Side-chain edits in a nanobody designed against a halobacterial output domain

The target is a halobacterial output domain-containing protein from Natrialbaceae.

Target sequence: MANGGDTADTSIRTATSQAVVEAVATAEGIPPAELCPPEYEPLHDVIDPEALDALFAPRSHGGPRPGGTVTFTYCGYDVTVETDGTVRLE

Starting nanobody, numbered sequentially along the chain: EVQLVESGGGLVQAGESLRLSCAASGSSPGFKMIGWYRQPPGKQREGVAAIFRSDRRGYAESVKGRFAISKANAKNTVYLQMNSLRPEDTAVYYCKVRAKKNAYWGQGTQVTVSS

The two are predicted to dock like this:
Amino acid sequence: MANGGDTADTSIRTATSQAVVEAVATAEGIPPAELCPPEYEPLHDVIDPEALDALFAPRSHGGPRPGGTVTFTYCGYDVTVETDGTVRLE
Amino acid sequence: EVQLVESGGGLVQAGESLRLSCAASGSSPGFKMIGWYRQPPGKQREGVAAIFRSDRRGYAESVKGRFAISKANAKNTVYLQMNSLRPEDTAVYYCKVRAKKNAYWGQGTQVTVSS
């Protein structure tokens, strides 16, 4: 389950769900591994990480998705994933 | 600033229940979470339960199904209902508020669960 599959060694180190976790961990000043219950909400309780990753997966031609952002509250931040996949915290 | 005062600790027997209260006063912008931590004898402080700004609750695995965190809107008070207590729940219990740039802790209240 954790073996090899989740690391995709050469590829998506910046999957959108991981980018969200990393942004919040950075804002909190802790390693991502410490961003865990009960002190912090797990991302899965807030939004399906696989669905989020699928929504912002690169297109065949690498273009941004037309016209959409996703917003949600996670770990006390208002998280916005911009159309180009950029994560913004407030 | 936020001030936190815990109460409700004491000595109980295994299997009994206890309710802790955390009275909060003051304010801090950017509220993120209020919750309970505990420090068992000779061990590091660990998280127990939290209410997040989203109003979702989180629990440590060791307390799921036995403990419930709640809040009283009118009183700025957060509660931890602790049911089916076990000797391993013995600890000093602390209330914590986490806000954008600051965290605030209460003084702690002792809970002792005897066999």

All structures and effects described here are computed rather than measured, and each outcome comes from comparing predicted interfaces.

Once S54Y is introduced, the nanobody becomes a much weaker binder in the prediction. Its Ser54, in CDR2, forms a hydrogen bond with target Glu41, whereas the tyrosine variant cannot be placed reliably on the target. The ring may be too bulky for this site. The starting design remains the template, the best design so far and the basis for further edits.

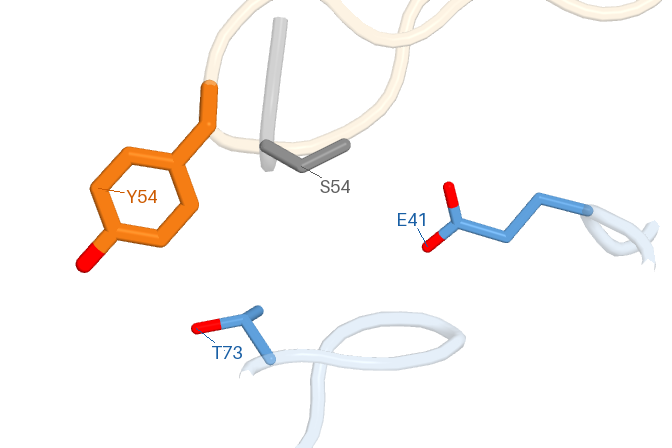
S54Y is shown with target Glu41 and Thr73, with the old side chain in gray, the new one in orange and target residues in blue. Only one of the repeated predictions is pictured each time, with dashes for its possible hydrogen bonds; the text follows the consensus of the predictions, so the two can differ.

K32R is predicted to be an improvement. In CDR1, Lys32 forms a salt bridge with target Glu28, hydrogen-bonds to Tyr77 and rests against Gly76 and Tyr77. Arg32 keeps the packing but exchanges those polar contacts for a hydrogen bond to the Gly76 backbone. Its longer reach and flat guanidinium group may suit this surface better. This variant becomes the template.

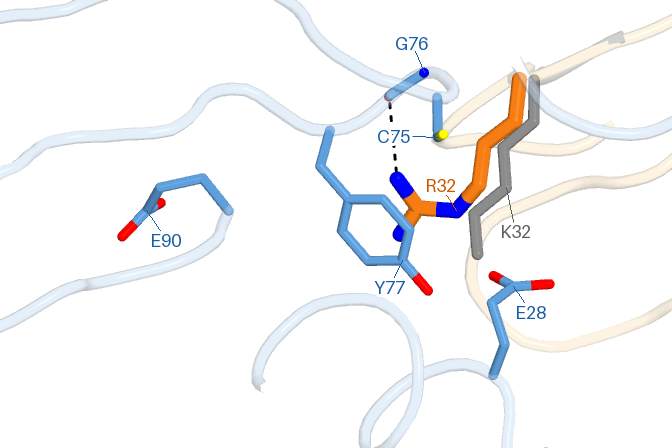
K32R is shown with target Glu28, Gly76 and Tyr77.

Predicted affinity for the target falls after S54N. Asn54 keeps the hydrogen bond to target Glu41 and adds contact with Thr73. The nanobody's nearby Arg56, however, loses its salt bridge with Glu41 and bonds to the backbone of Asp45 instead of Thr73. Even a modest enlargement at position 54 seems to displace this neighbor, and the template keeps serine.

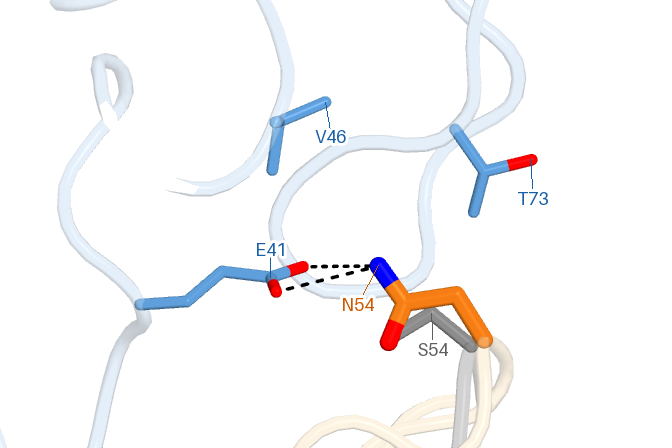
S54N is shown with target Glu41, Val46 and Thr73.

The model indicates impaired binding for R56G. Arg56, in CDR2, pairs with target Glu41, lies against Val46 and hydrogen-bonds to the Thr73 backbone. Glycine has no side chain to do this work and makes no lasting contact, which probably explains the loss. The edit is not kept.

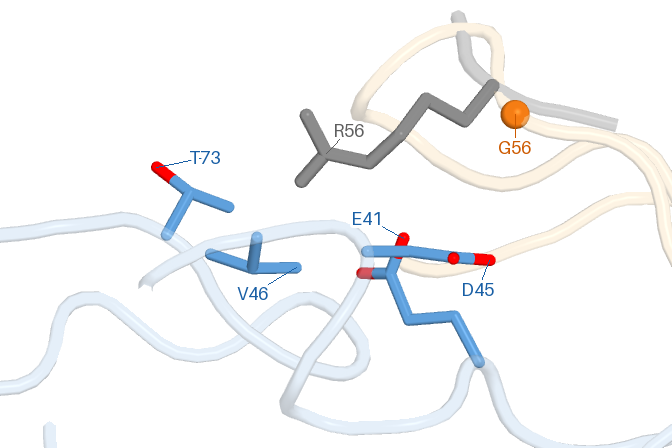
R56G is shown with target Glu41, Asp45, Val46 and Thr73.

F52R is classed as strongly affinity-reducing in the prediction. Phe52, in CDR2, lies across target Glu39, Tyr40 and Glu41, and with arginine there the model finds no dependable binding arrangement. Although a positive charge might seem suited to the glutamates, this stretch appears to favor a broad ring to pack against. Phenylalanine stays.

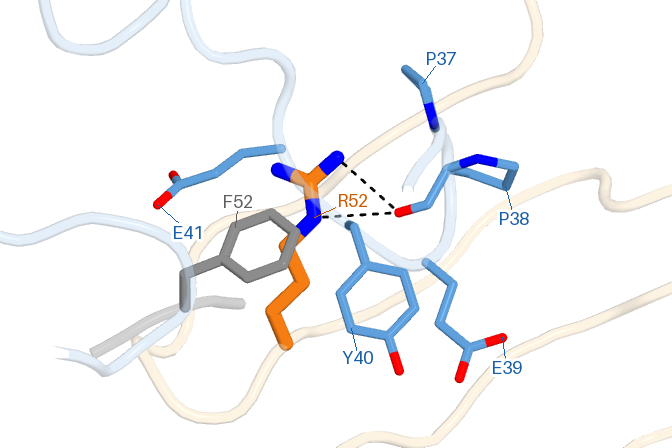
F52R is shown with target residues Pro37 through Glu41.

With R98V, the nanobody is expected to become a much weaker binder. In the template, Arg98 of CDR3 forms a salt bridge with target Glu28, packs against Glu28 and Tyr40, and hydrogen-bonds to the backbones of Glu39 and Cys75. Valine is short and offers neither charge nor side-chain donors, a likely reason why no convincing complex emerges. The template is unchanged.

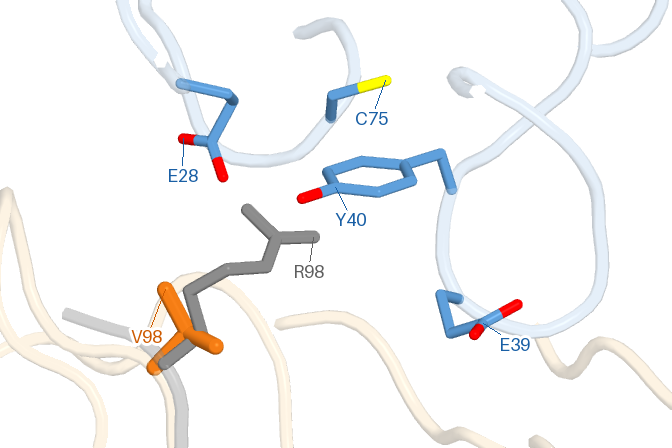
R98V is laid onto the template's pose beside target Glu28, Glu39, Tyr40 and Cys75.

R56K is likely a setback for binding. Lys56 preserves the positive charge but only hydrogen-bonds to the backbone of target Asp45, giving up the arginine's contacts with Glu41, Val46 and Thr73. Charge alone thus seems insufficient, perhaps because a guanidinium group can engage several partners across a wider span. Arginine is retained.

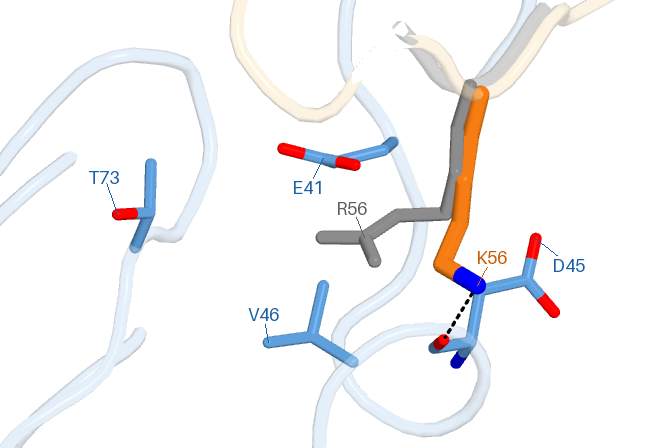
R56K is shown with target Glu41, Asp45, Val46 and Thr73.

Computed affinity drops sharply after R32N. The template's Arg32 reaches target Gly76 and Tyr77, while the asparagine variant has no well-defined position on the target. Asparagine can donate hydrogen bonds, but it is neutral and probably too short to cover the same surface. The edit is discarded.

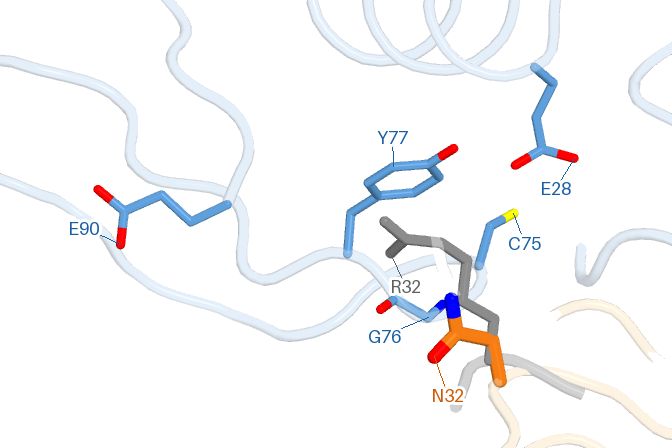
R32N is shown with target Glu28, Gly76 and Tyr77.

For R53Y, the model reports impaired binding. Arg53, in CDR2, forms a salt bridge with target Asp78, touches Gly76 and hydrogen-bonds to its backbone. Tyr53 keeps the Gly76 contacts, bonds to Glu41 and packs against Glu41, Thr73 and Cys75, while the nanobody's Phe52 gains contact with target Pro38. Yet the Asp78 pairing disappears, Arg32 leaves target Tyr77, and Arg56 leaves target Val46 and Thr73. The added packing apparently cannot repay these losses, so Arg53 stays.

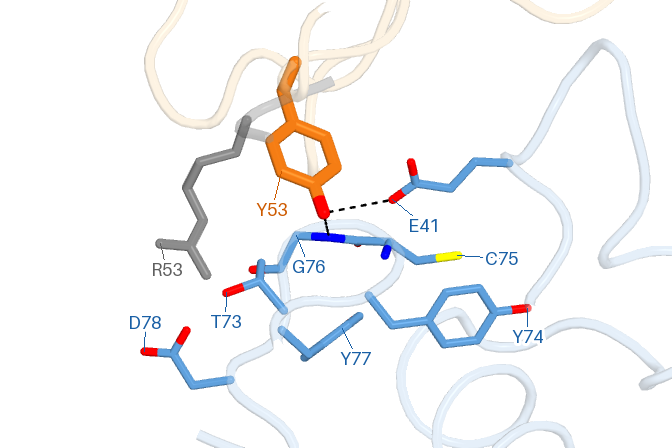
R53Y is shown with target Glu41, Thr73, Cys75, Gly76 and Asp78.

The prediction marks R98E as strongly affinity-reducing. No reliable complex is obtained. The edit puts a negative charge where arginine meets target Glu28 and the backbones of Glu39 and Cys75, so repulsion plausibly adds to the loss of hydrogen-bond donors. It is not carried forward.

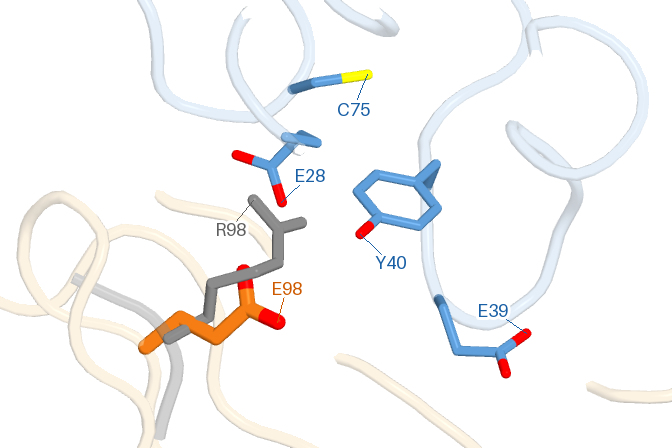
R98E is laid onto the template's pose beside target Glu28, Glu39, Tyr40 and Cys75.

Once F52L is made, the modelled nanobody binds more weakly. Leu52 still touches target Glu41 but no longer covers Glu39 or Tyr40. The nanobody's Arg56 also loses its bond to the target's Thr73 backbone, and framework Ala60 parts from target Pro38. A smaller hydrophobic group seems only a partial substitute for the ring, which the template keeps.

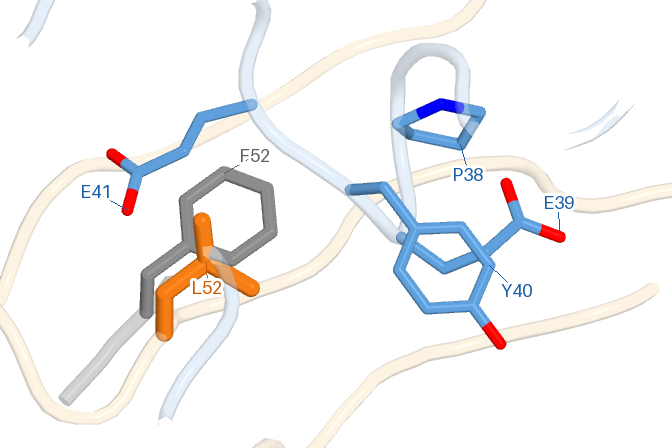
F52L is shown with target Pro38, Glu39, Tyr40 and Glu41.

R32Q is predicted to be a major setback. Glutamine reaches farther than asparagine, but the model again cannot settle on a complex in which to trace contacts with target Gly76 and Tyr77. A neutral amide apparently lacks the length or charge needed here, and Arg32 remains.

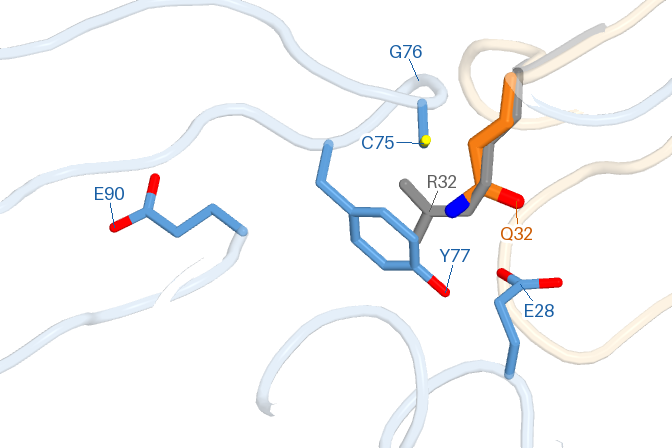
R32Q is shown with target Glu28, Gly76 and Tyr77.

After R32S, expected affinity is greatly reduced. Serine removes most of the side chain that lies along target Gly76 and Tyr77, and the variant's placement is uncertain. Together with the amide variants, this suggests that position 32 needs a long, basic residue. The template stands.

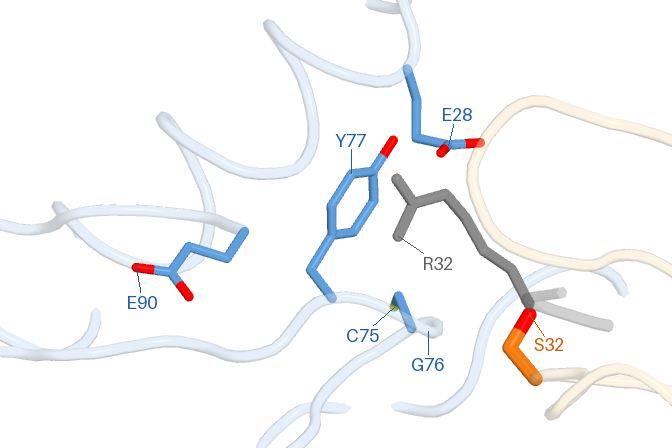
R32S is shown with target Glu28, Gly76 and Tyr77.

The model gives severely impaired binding for R56S. Ser56 hydrogen-bonds to target Glu41, but the salt bridge and the contacts with Val46 and Thr73 are gone. The contacts do not explain why serine fares worse than glycine, which makes none. The edit is set aside.

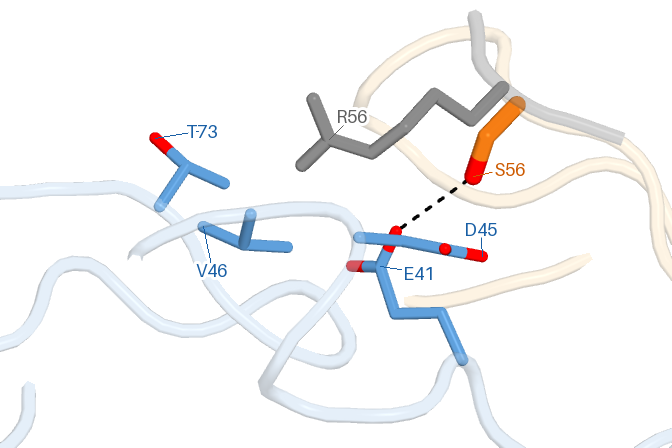
R56S is shown with target Glu41, Asp45, Val46 and Thr73.

R53Q is computed to be affinity-reducing. Gln53 still touches target Gly76 but loses both the bond to its backbone and the salt bridge with Asp78. The nanobody's Arg56 gains contact with target Asp45 and releases the Thr73 backbone. Both tyrosine and glutamine at position 53 forfeit the Asp78 pairing, which suggests that it matters. Arginine is kept.

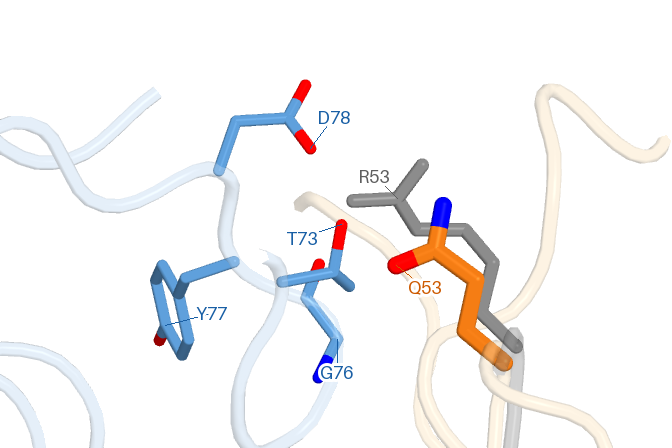
R53Q is shown with target Thr73, Gly76, Tyr77 and Asp78.

With G58Y in place, the nanobody is predicted to be a weaker binder. Gly58, in CDR2, only grazes target Pro38, whereas Tyr58 packs against Pro37 and Pro38. The nanobody's Ala50 also settles against Pro38, and its framework Tyr37 moves there from target Glu39. Meanwhile Arg32 gains a salt bridge with target Glu28 but loses its Gly76 hydrogen bond and Tyr77 packing. Aromatic rings often pair well with proline, but this one seems to shift the whole interface. It is not adopted.

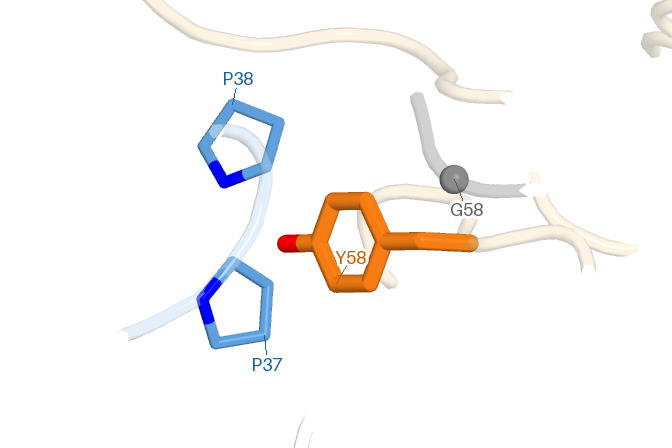
G58Y is shown with target Pro37 and Pro38.

A50I is likely a large setback for binding. Ala50, in CDR2, makes only marginal contact with target Pro38, and the isoleucine variant yields no trustworthy complex. Light contact need not mean spare room, and the branched side chain may crowd the target or the nanobody's own neighboring residues. Alanine stays.

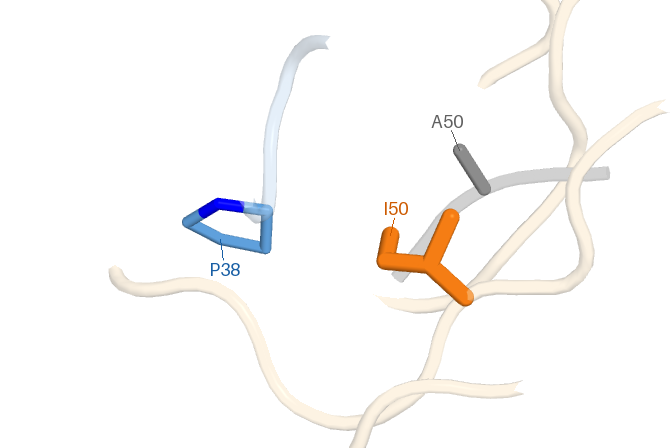
A50I is shown with target Pro38.

Modelled affinity is much lower after R98L, and the bound arrangement is left unresolved. Leucine is longer than valine but likewise cannot pair with target Glu28 or donate side-chain hydrogen bonds to the Glu39 and Cys75 backbones. Hydrophobic bulk appears to be no replacement for these polar contacts, and the template keeps Arg98.

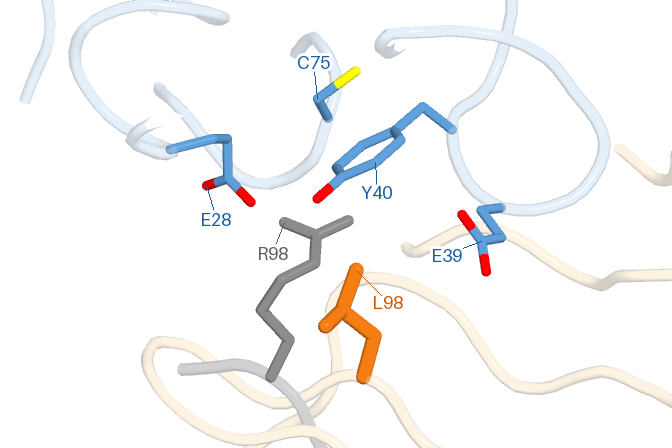
R98L is shown with target Glu28, Glu39, Tyr40 and Cys75.

For G58S, the model indicates improved binding. Ser58 turns the glycine's glancing contact with target Pro38 into packing. The nanobody's Phe52 extends to target Cys75 and its CDR3 Lys96 gains a salt bridge with target Glu39, although Ser54 loses its bond to target Glu41. Unlike tyrosine, serine seems small enough to meet the proline without dislodging Arg32. This variant becomes the template.

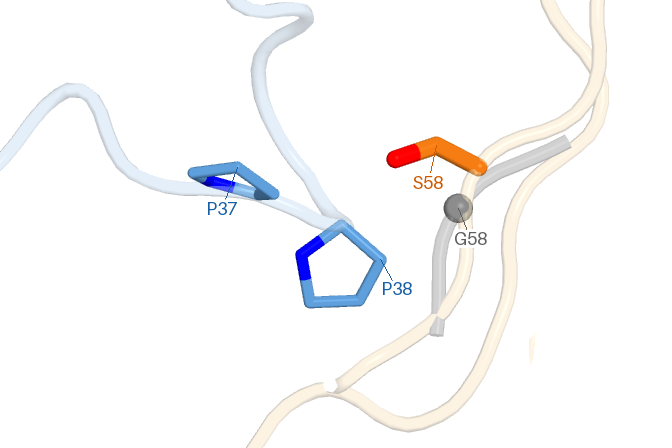
G58S is shown with target Pro37 and Pro38.

The best design overall carries K32R/G58S. It is predicted to bind far better than the starting nanobody, although confidence in its modelled interface is only moderate.

Final sequence: EVQLVESGGGLVQAGESLRLSCAASGSSPGFRMIGWYRQPPGKQREGVAAIFRSDRRSYAESVKGRFAISKANAKNTVYLQMNSLRPEDTAVYYCKVRAKKNAYWGQGTQVTVSS

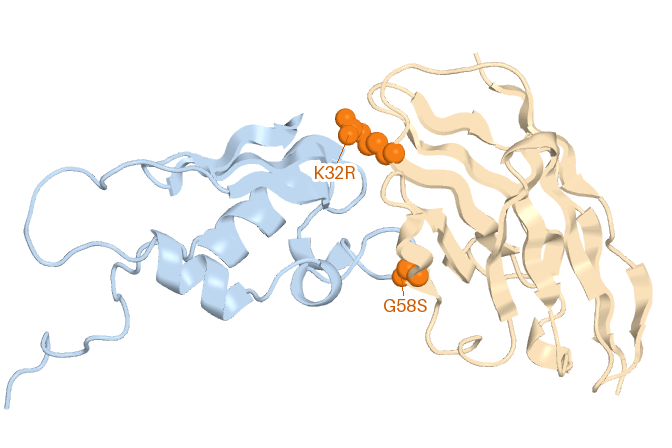
The final complex is shown with the target in pale blue, the nanobody in pale orange and the side chains changed by K32R/G58S as orange spheres.

Against this acidic target, the predictions favor arginines that combine charge, reach and hydrogen bonding to the backbone. Nanobody Arg98 engages target Glu28, Glu39, Tyr40 and Cys75, and Arg32 covers target Gly76 and Tyr77. Arg53 links target Gly76 and Asp78, while Arg56 spans target Glu41, Val46 and Thr73. Replacement is consistently most costly at positions 98 and 32 when the positive charge is lost, and even lysine falls short at 32 and 56.

The predictions also favor phenylalanine at nanobody position 52, lying over target Glu39 to Glu41, with the nanobody's Met33, Tyr37 and Lys96 gathered around Glu39. Small side chains are preferred at nanobody positions 50, 54 and 58, namely alanine, serine and serine. The changes to avoid are bulk at these small positions, loss of the ring at 52 and replacement of any of these arginines, even when the new residue brings contacts of its own.